User: The target is a minor tail protein from Bernalvirus, possibly just one domain of it: MSLKTFKQDPTARLDYPVDWSAYLEPGDSIATATARTDTPGDGFTVEDPVALLEDTTIVWIATNNAALGTYTVSVHIVTVAGREDERSIKIQVTEQ

The starting binder is a nanobody of 124 residues: DVQLVESGGGLVHPGGSLRLSCAASGRTDSISQMGWFRQAPGKDREFVAAIFWFSGLSYYADSVQGRFTISRDNDKNSVYLQMNSLKPEDTAVYYCAAGVKPSVSRKEEDFDYWGRGTQVTVSS

The two are predicted to dock like this:
């Protein structure tokens, strides 16, 4: 069990925080963040930009009646010290 | 098409506490965050606190960090501002605000909907 899976209604638009504090070295911080879906589908949208609040990235996902199923969303950061990492979440588009 | 209604303002002595409420109604499905701004007499409106709608992640102005807490009740489409350790300089009209854009911002132009405000007065 390596990825968190969240359920999202086909018409929803929700924010998902990803906390990087355990990854970051003392004194380091996030410089940039991007996000993408590894599971493309019509309507399934990972919104720009990725919001950044201290050590947390916030990704907004709109499902726009995308096909039911599981989508992987990956968030990539670059730190001020030049380190890079990527974390993923799964979004299960399902009717409630 | 989004209506915001504040309540809970009043007069309180320094060191006291007050809890503000804001109820959202109408077309709330596009709102990404809700928050509070305040305007003291003769001053510009300034950011106080905001909270992201689904995650509950919150952020604050430096001047209120540690004293104020913003929270959300998903079932009631409402946000609350718990204000502790109140000071005379907290005296202002407090406005509820809601934003559509999914970004962290302390600027009033990035919030799309506004309430009419509720007066908070901190005085001896």
């Amino acid at each position: 069990m390596s990825l968190k899976t969240f359920k999202q209604d086909p018409t929803a638009r929700l924010d998902y925080p990803v906390d990087w504090s355990a990854y970051l070295e003392p004194g380091d911080s996030i410089a940039t963040a991007t996000a993408r879906t590894d599971t493309p589908g019509d309507g399934f949208t990972v919104e720009d930009p990725v919001a950044l609040l201290e050590d947390t990235t916030i990704v907004w996902i709109a499902t726009n009646n995308a096909a039911l199923g599981t989508y992987t969303v990956s968030v990539h950061i670059v730190t001020v010290a030049g380190r890079e990492d990527e974390r993923s979440i799964k979004i299960q588009v399902t009717e409630q | 098409d989004v209506q915001l209604v504040e309540s809970g303002g009043g007069l309180v002595h320094p060191g006291g506490s007050l809890r503000l409420s804001c109820a959202a109604s109408g077309r709330t499905d596009s709102i990404s965050q809700m928050g509070w701004f305040r305007q003291a007499p003769g001053k510009d409106r300034e950011f106080v606190a905001a909270i992201f709608w689904f995650s509950g992640l919150s952020y604050y102005a430096d001047s209120v960090q540690g004293r104020f807490t913003i929270s959300r009740d998903n079932d009631k489409n409402s946000v609350y501002l718990q204000m502790n350790s109140l000071k005379p300089e907290d005296t202002a009209v407090y406005y509820c605000a809601a934003g559509v854009k999914p970004s962290v911002s302390r600027k009033e132009e990035d919030f799309d909907y506004w309430g009419r405000g509720t007066q908070v007065t901190v005085s001896s």

How does it sit on the target?

Reply: It has no reliably predicted placement. All structures and effects here come from comparing computed models, not from measurement. Residues are numbered sequentially along each chain, without an antibody numbering scheme. Each step alters the working design, the best one so far.

User: If the binder's Ser55 and Ser103 both go to Ala, and Val104 to Leu, does binding suffer?

Reply: Yes, it is predicted to suffer. These substitutions remove a hydroxyl each from the binding loops CDR2 and CDR3 and enlarge a hydrophobic CDR3 side chain. Neither version docks convincingly, so contacts cannot explain the decline.

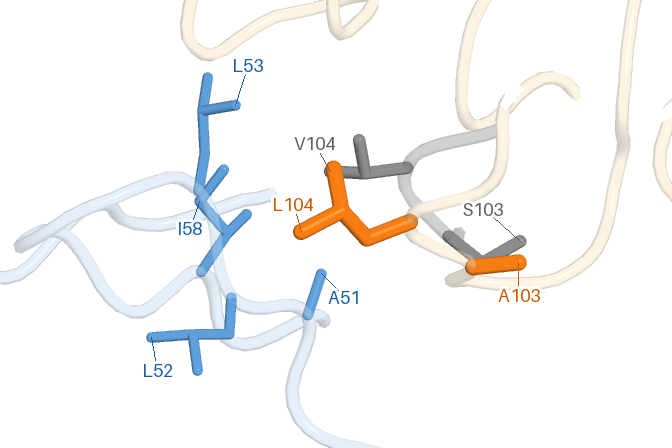
Val104 to Leu and Ser103 to Ala near target Ala51, Leu52, Leu53 and Ile58, with old side chains gray, new ones orange and target residues blue. Here and below, any dashes link polar atoms that lie close in one sampled model; some don't hold up in repeat predictions, and the text doesn't count them.

User: Is Ser58 to Leu with Val104 to Glu beneficial, detrimental or neutral?

Reply: Detrimental, by prediction. CDR2 gains a hydrophobic group and CDR3 a negative charge, but the placement stays uncertain and the cause unclear. The starting design remains the working design.

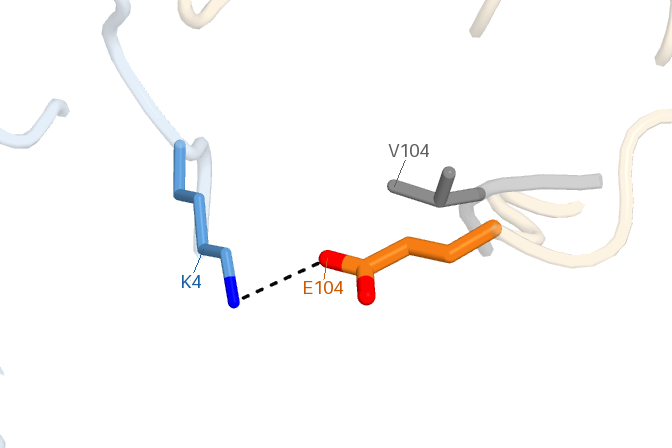
Val104 to Glu near target Lys4, with the old binder laid onto the new pose.

User: How would you describe the impact of Ser32 to Ala, Phe52 to His and Phe54 to Met?

Reply: Most likely negative, according to the model. CDR1 loses a hydroxyl, and two CDR2 phenyl rings give way to a polar ring and a flexible chain. There is still no dependable pose to interpret.

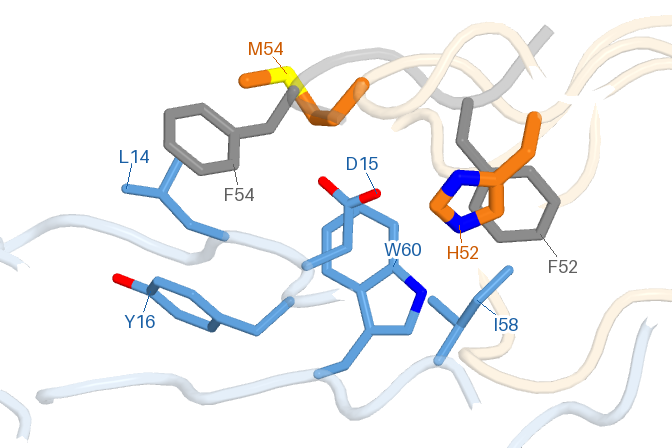
Phe54 to Met and Phe52 to His beside target Leu14, Asp15, Tyr16, Ile58 and Trp60.

User: How does binding shift, if at all, with Ser32 to Thr, Phe54 to Tyr and Val100 to Ile?

Reply: Predicted binding shifts upward, and a credible pose appears. Thr32 rests against the target's Trp60. Tyr54 lies against target Leu14 and makes a backbone hydrogen bond to Asp15, while Ile100 in CDR3 makes one to target Arg13.

Thr and Ile each add a carbon and Tyr adds a hydroxyl, so these modest enlargements may help the loops settle against the target's strands. No single substitution can take the credit, and all three enter the working design.

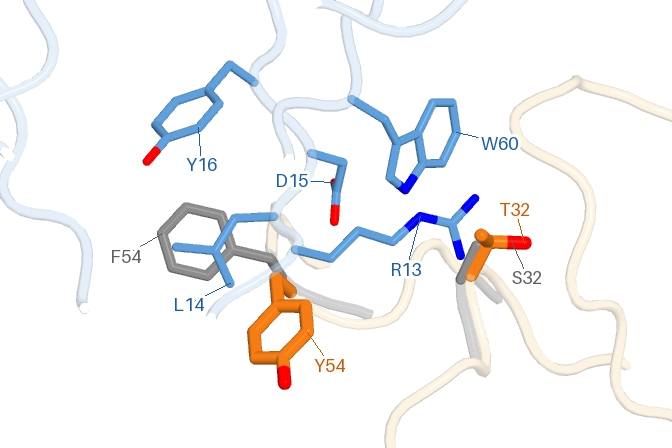
Phe54 to Tyr and Ser32 to Thr with target Arg13, Leu14, Asp15, Tyr16 and Trp60.

User: Would swapping the working design for one with Phe52 to Leu and Glu108 to Ala improve binding?

Reply: Yes, an improvement is predicted, and both are kept. Phe52 touches target Ile58 and Trp60; Leu52 holds those contacts and adds Asp15. The binder's Val104 also gains target Ala51. A smaller hydrophobic side chain may allow a closer fit. Position 108 in CDR3 makes no lasting contact either way, though an indirect effect of losing its charge is possible.

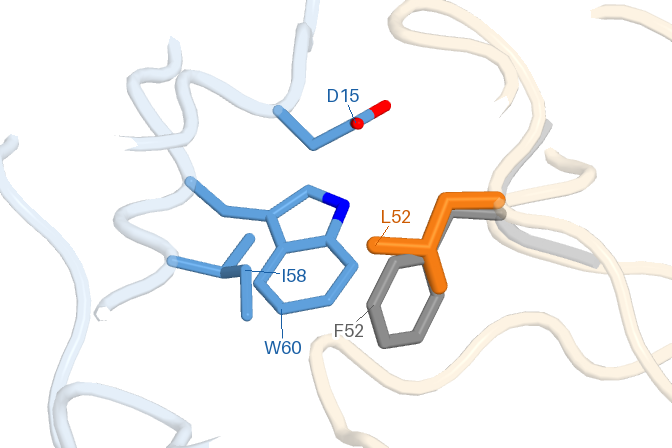
Phe52 to Leu with target Asp15, Ile58 and Trp60.

User: Does binding suffer with Thr32 to Ser, Tyr54 to Arg and Asp110 to Tyr?

Reply: Yes, in the prediction it does, although the contacts hardly say why. Ser32 still meets target Trp60. Arg54 keeps the tyrosine's contacts with target Leu14, Asp15 and Tyr16 and its backbone hydrogen bond, and adds a bond to the backbone of Asp15. Val104 even gains Trp60, while position 110 in CDR3 stays out of steady contact. Extra contacts evidently need not mean a better design.

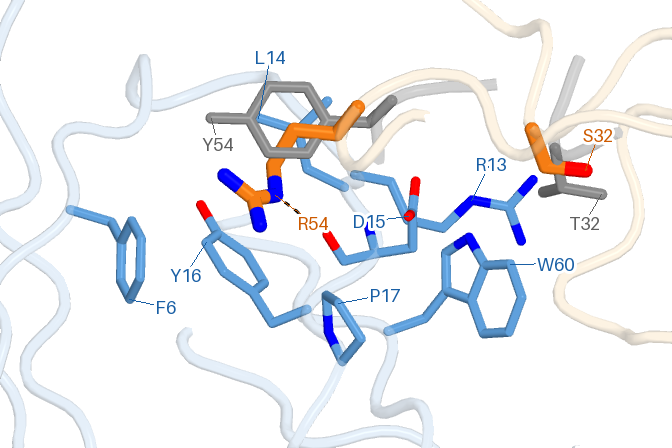
Tyr54 to Arg and Thr32 to Ser near target Leu14, Asp15, Tyr16 and Trp60.

User: Which label fits Leu57 to Thr, Ser58 to Gly and Tyr59 to Gly: beneficial, detrimental or neutral?

Reply: Strongly detrimental, as modelled, and the pose becomes unreliable. In the working design, Leu57 nestles against target Pro17, Leu53 and Ile58. Tyr59 also leans on Leu53, which Ser58 only grazes. The substitutions probably strip the cover from this hydrophobic patch, and two glycines may loosen CDR2.

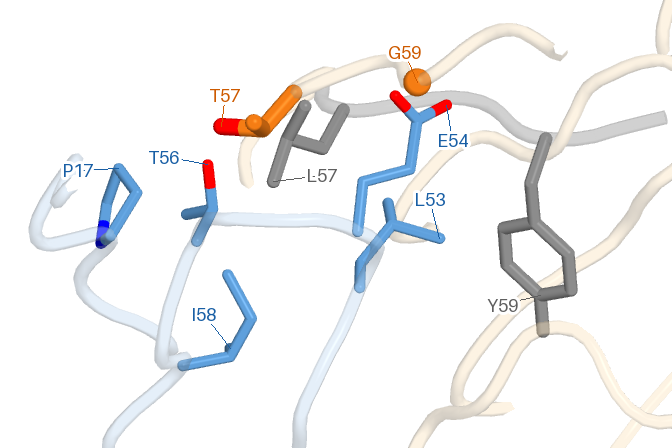
Leu57 to Thr and Tyr59 to Gly near target Pro17, Leu53, Thr56 and Ile58.

User: What is the impact of Leu52 to Gly with Leu57 to Ile?

Reply: Most likely very negative, since the model ranks it far lower and cannot place it securely. Glycine removes the side chain that meets target Asp15, Ile58 and Trp60. Isoleucine stays hydrophobic but branches closer to the backbone, which may fit the Pro17, Leu53 and Ile58 patch poorly. Either could be responsible.

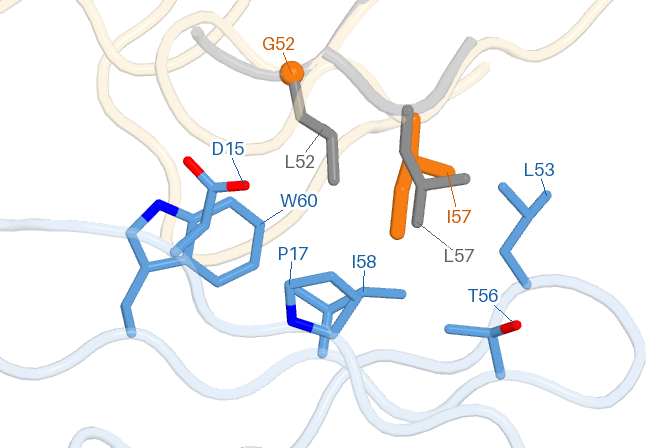
Leu57 to Ile and Leu52 to Gly, laid onto the earlier pose, near target Asp15, Pro17, Leu53, Ile58 and Trp60.

User: Does binding shift with Ser103 to Gly, Val104 to Leu and Arg106 to Gly?

Reply: It is predicted to shift sharply downward. Val104 touches target Ala51 and Leu53, whereas Leu104 keeps only Ala51. Position 103 still skims Trp60, but position 106 loses its faint contact with Leu53. CDR3 thus lets go of Leu53, perhaps because leucine fits badly or the glycines make the loop too mobile.

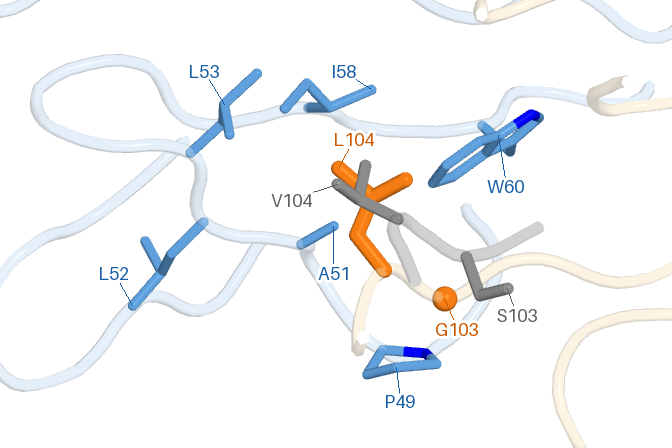
Val104 to Leu and Ser103 to Gly near target Ala51, Leu53 and Trp60.

User: Would a variant with Leu57 to Ala, Tyr59 to Val and Ser103 to Tyr improve on the working design?

Reply: No, it is a large predicted setback, with no trustworthy pose. Both CDR2 replacements are hydrophobic, but may be too short to cover the patch around target Leu53. Tyr103 also puts a bulky ring where serine just brushes target Trp60.

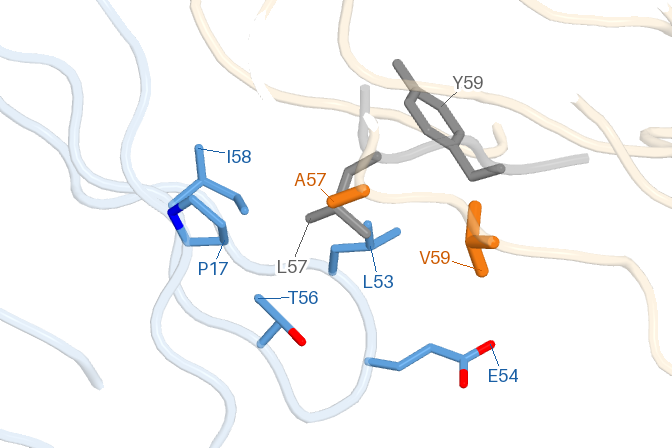
Leu57 to Ala and Tyr59 to Val near target Pro17, Leu53, Thr56 and Ile58.

User: Would binding suffer from Leu57 to Phe with Tyr59 to Gln?

Reply: Yes, heavily, the prediction says, and the placement is again uncertain. Phenylalanine may be too broad for leucine's spot among target Pro17, Leu53 and Ile58, while glutamine offers Leu53 a polar amide instead of a ring. Shape seems to matter here as well as hydrophobicity.

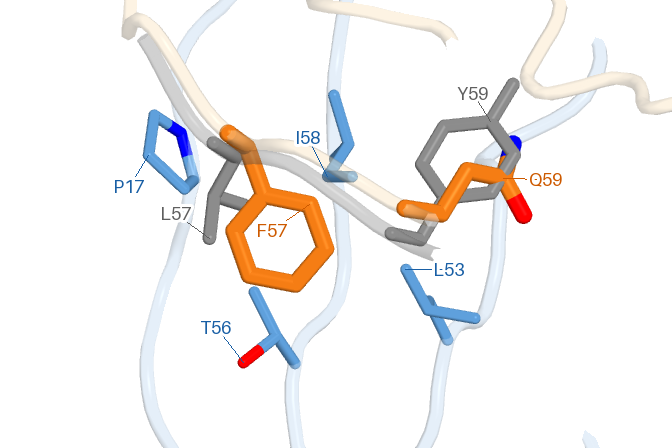
Leu57 to Phe and Tyr59 to Gln with target Pro17, Leu53, Thr56 and Ile58.

User: How would you label Thr32 to Ser, Leu52 to Phe and Tyr54 to His?

Reply: Markedly detrimental, in the model. Ser32 keeps target Trp60. His54 retains Leu14 and Asp15, backbone bond included, but loses Tyr16. Phe52 gives up Asp15, and the binder's Val104 loses target Ala51. Those are the two contacts that arrived with Leu52, which supports a preference for leucine without isolating it.

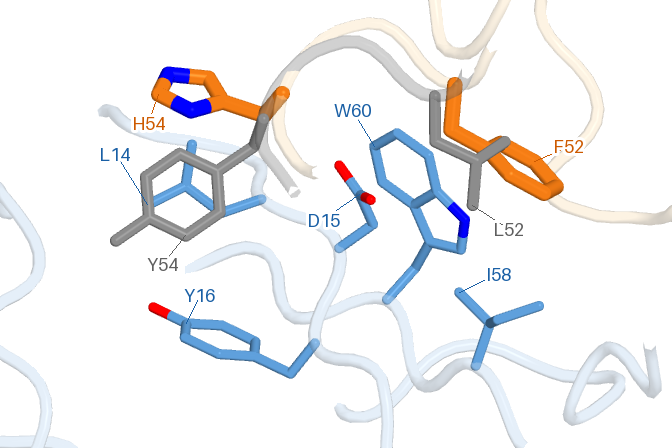
Tyr54 to His and Leu52 to Phe with target Leu14, Asp15, Tyr16, Ile58 and Trp60.

User: How would you describe the effect of Leu57 to Arg with Pro102 to Phe?

Reply: Most likely very negative: predicted binding falls steeply and no clear pose survives. Arginine brings a charge to the hydrophobic patch that Leu57 covers. Pro102 sits against target Trp60, and replacing it adds bulk while removing a ring that may hold CDR3 in shape.

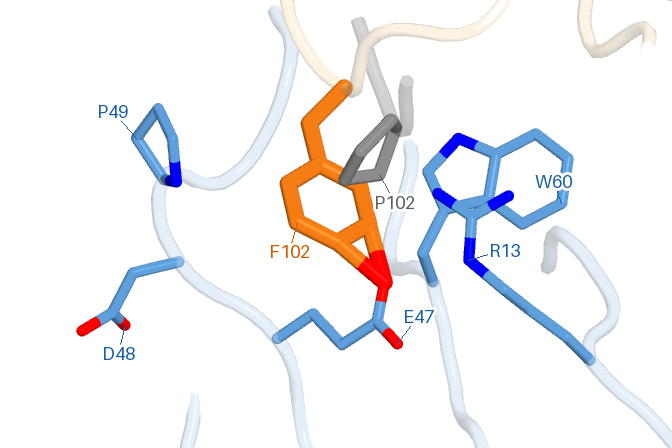
Pro102 to Phe near target Arg13, Glu47, Asp48, Pro49 and Trp60.

User: Which way does binding move, if at all, with Leu52 to Met and Tyr59 to Trp?

Reply: Downward, by prediction. Met52 reaches target Asp15 and Trp60 but loses Ile58, suggesting that an unbranched chain fills this spot less well. Trp59 still lies on target Leu53, so its larger ring finds no new partner.

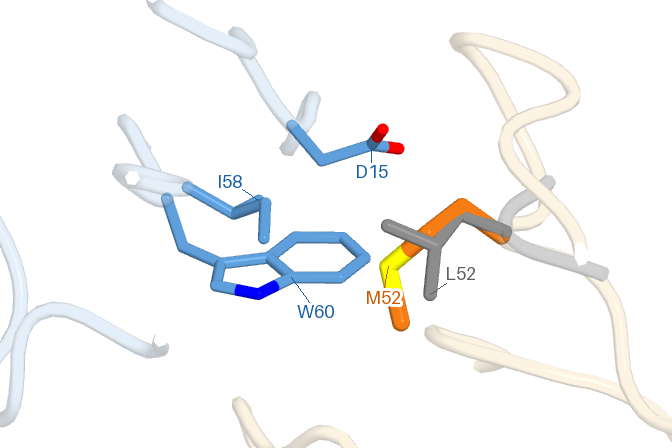
Leu52 to Met with target Asp15, Ile58 and Trp60.

User: Would switching to Tyr59 to Met with Val104 to Ile be an improvement?

Reply: No, the model shows a major setback. Met59 keeps the contact with target Leu53, though without a flat ring. Ile104 keeps Leu53 but loses Ala51. Leu104 loses the opposite partner, so valine may be just the size to touch both.

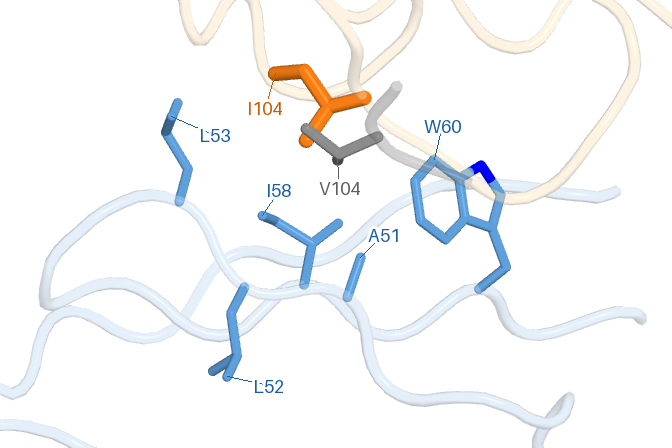
Val104 to Ile near target Ala51, Leu52, Leu53, Ile58 and Trp60.

User: If Met34 goes to Val and Lys101 to Arg, does binding suffer?

Reply: No, it is predicted to improve, and both join the working design. The contacts do not explain the gain. Position 34 in CDR1 has no steady target contact before or after, and Arg101 in CDR3 only grazes target Arg13, as lysine does. A subtle change in loop support is possible.

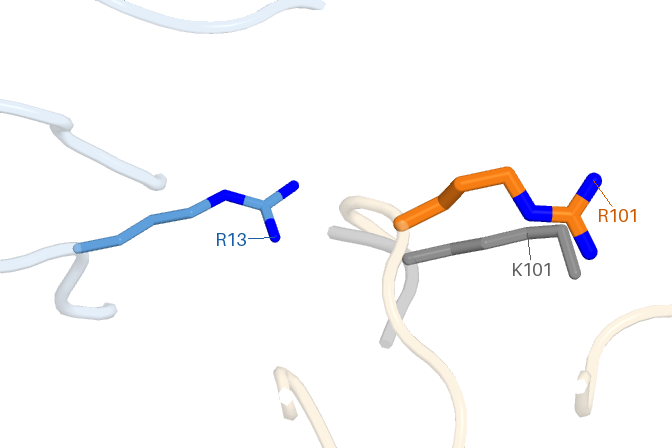
Lys101 to Arg beside target Arg13.

User: Is Thr32 to Phe, Tyr54 to Asp and Pro102 to Val beneficial, detrimental or neutral?

Reply: Severely detrimental, as computed, and the pose turns doubtful. Thr32 and Pro102 both lie against target Trp60, with Pro102 now also touching Glu47. Phenylalanine may crowd that spot, and valine lacks proline's rigidity. Asp54 replaces the ring on target Leu14 and Asp15 with a negative charge that Asp15 could repel.

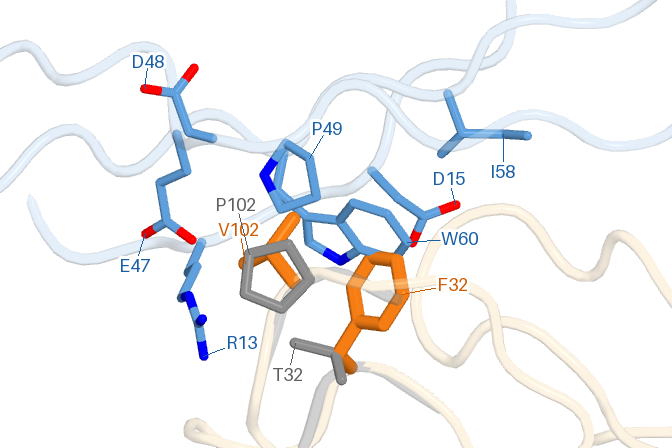
Pro102 to Val and Thr32 to Phe, laid onto the earlier pose, near target Arg13, Glu47 and Trp60.

User: Which design comes out best overall?

Reply: The working design, carrying Thr32, Val34, Leu52, Tyr54, Ile100, Arg101 and Ala108: DVQLVESGGGLVHPGGSLRLSCAASGRTDSITQVGWFRQAPGKDREFVAAILWYSGLSYYADSVQGRFTISRDNDKNSVYLQMNSLKPEDTAVYYCAAGIRPSVSRKAEDFDYWGRGTQVTVSS

Its predicted binding is far better than the starting design's, though the modelled interface is only moderately confident.

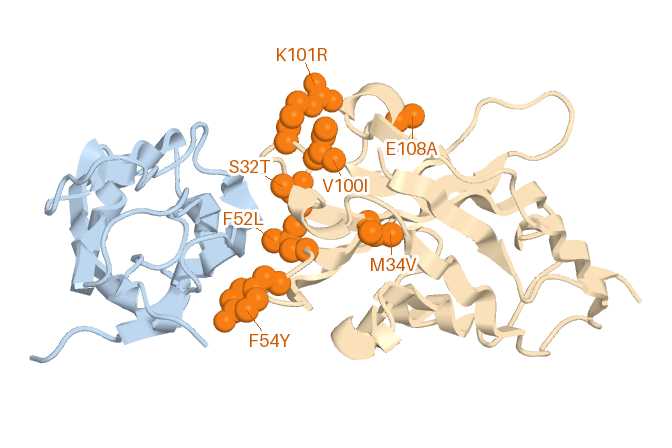
The whole final complex, with the target pale blue, the binder pale orange and side chains that differ from the start as orange spheres.

User: So what does this target want from a binder?

Reply: The predictions favor closely fitted hydrophobic side chains over its strands. Around target Trp60, they favor the binder's compact Thr32, rigid Pro102 and branched Leu52, which also reaches Ile58 and Asp15. Around target Leu53, they favor Leu57, the ring of Tyr59 and a small Val104 that also touches Ala51.

Hydrogen bonds anchor the neighbouring stretch. The binder's Ser30 and Ile100 make backbone bonds to target Arg13, and Tyr54 and Ser55 make them to Asp15. Tyr54 also covers Leu14, while Ser55 adds another bond to Asp15 and touches Pro17.

The predictions argue against replacing Leu57, since every such variant loses its pose, and against enlarging Val104, exchanging Leu52, Tyr59 or Pro102, putting a charge at 54, or adding glycines to the contact loops. Because substitutions always come in groups, each of these preferences remains an inference.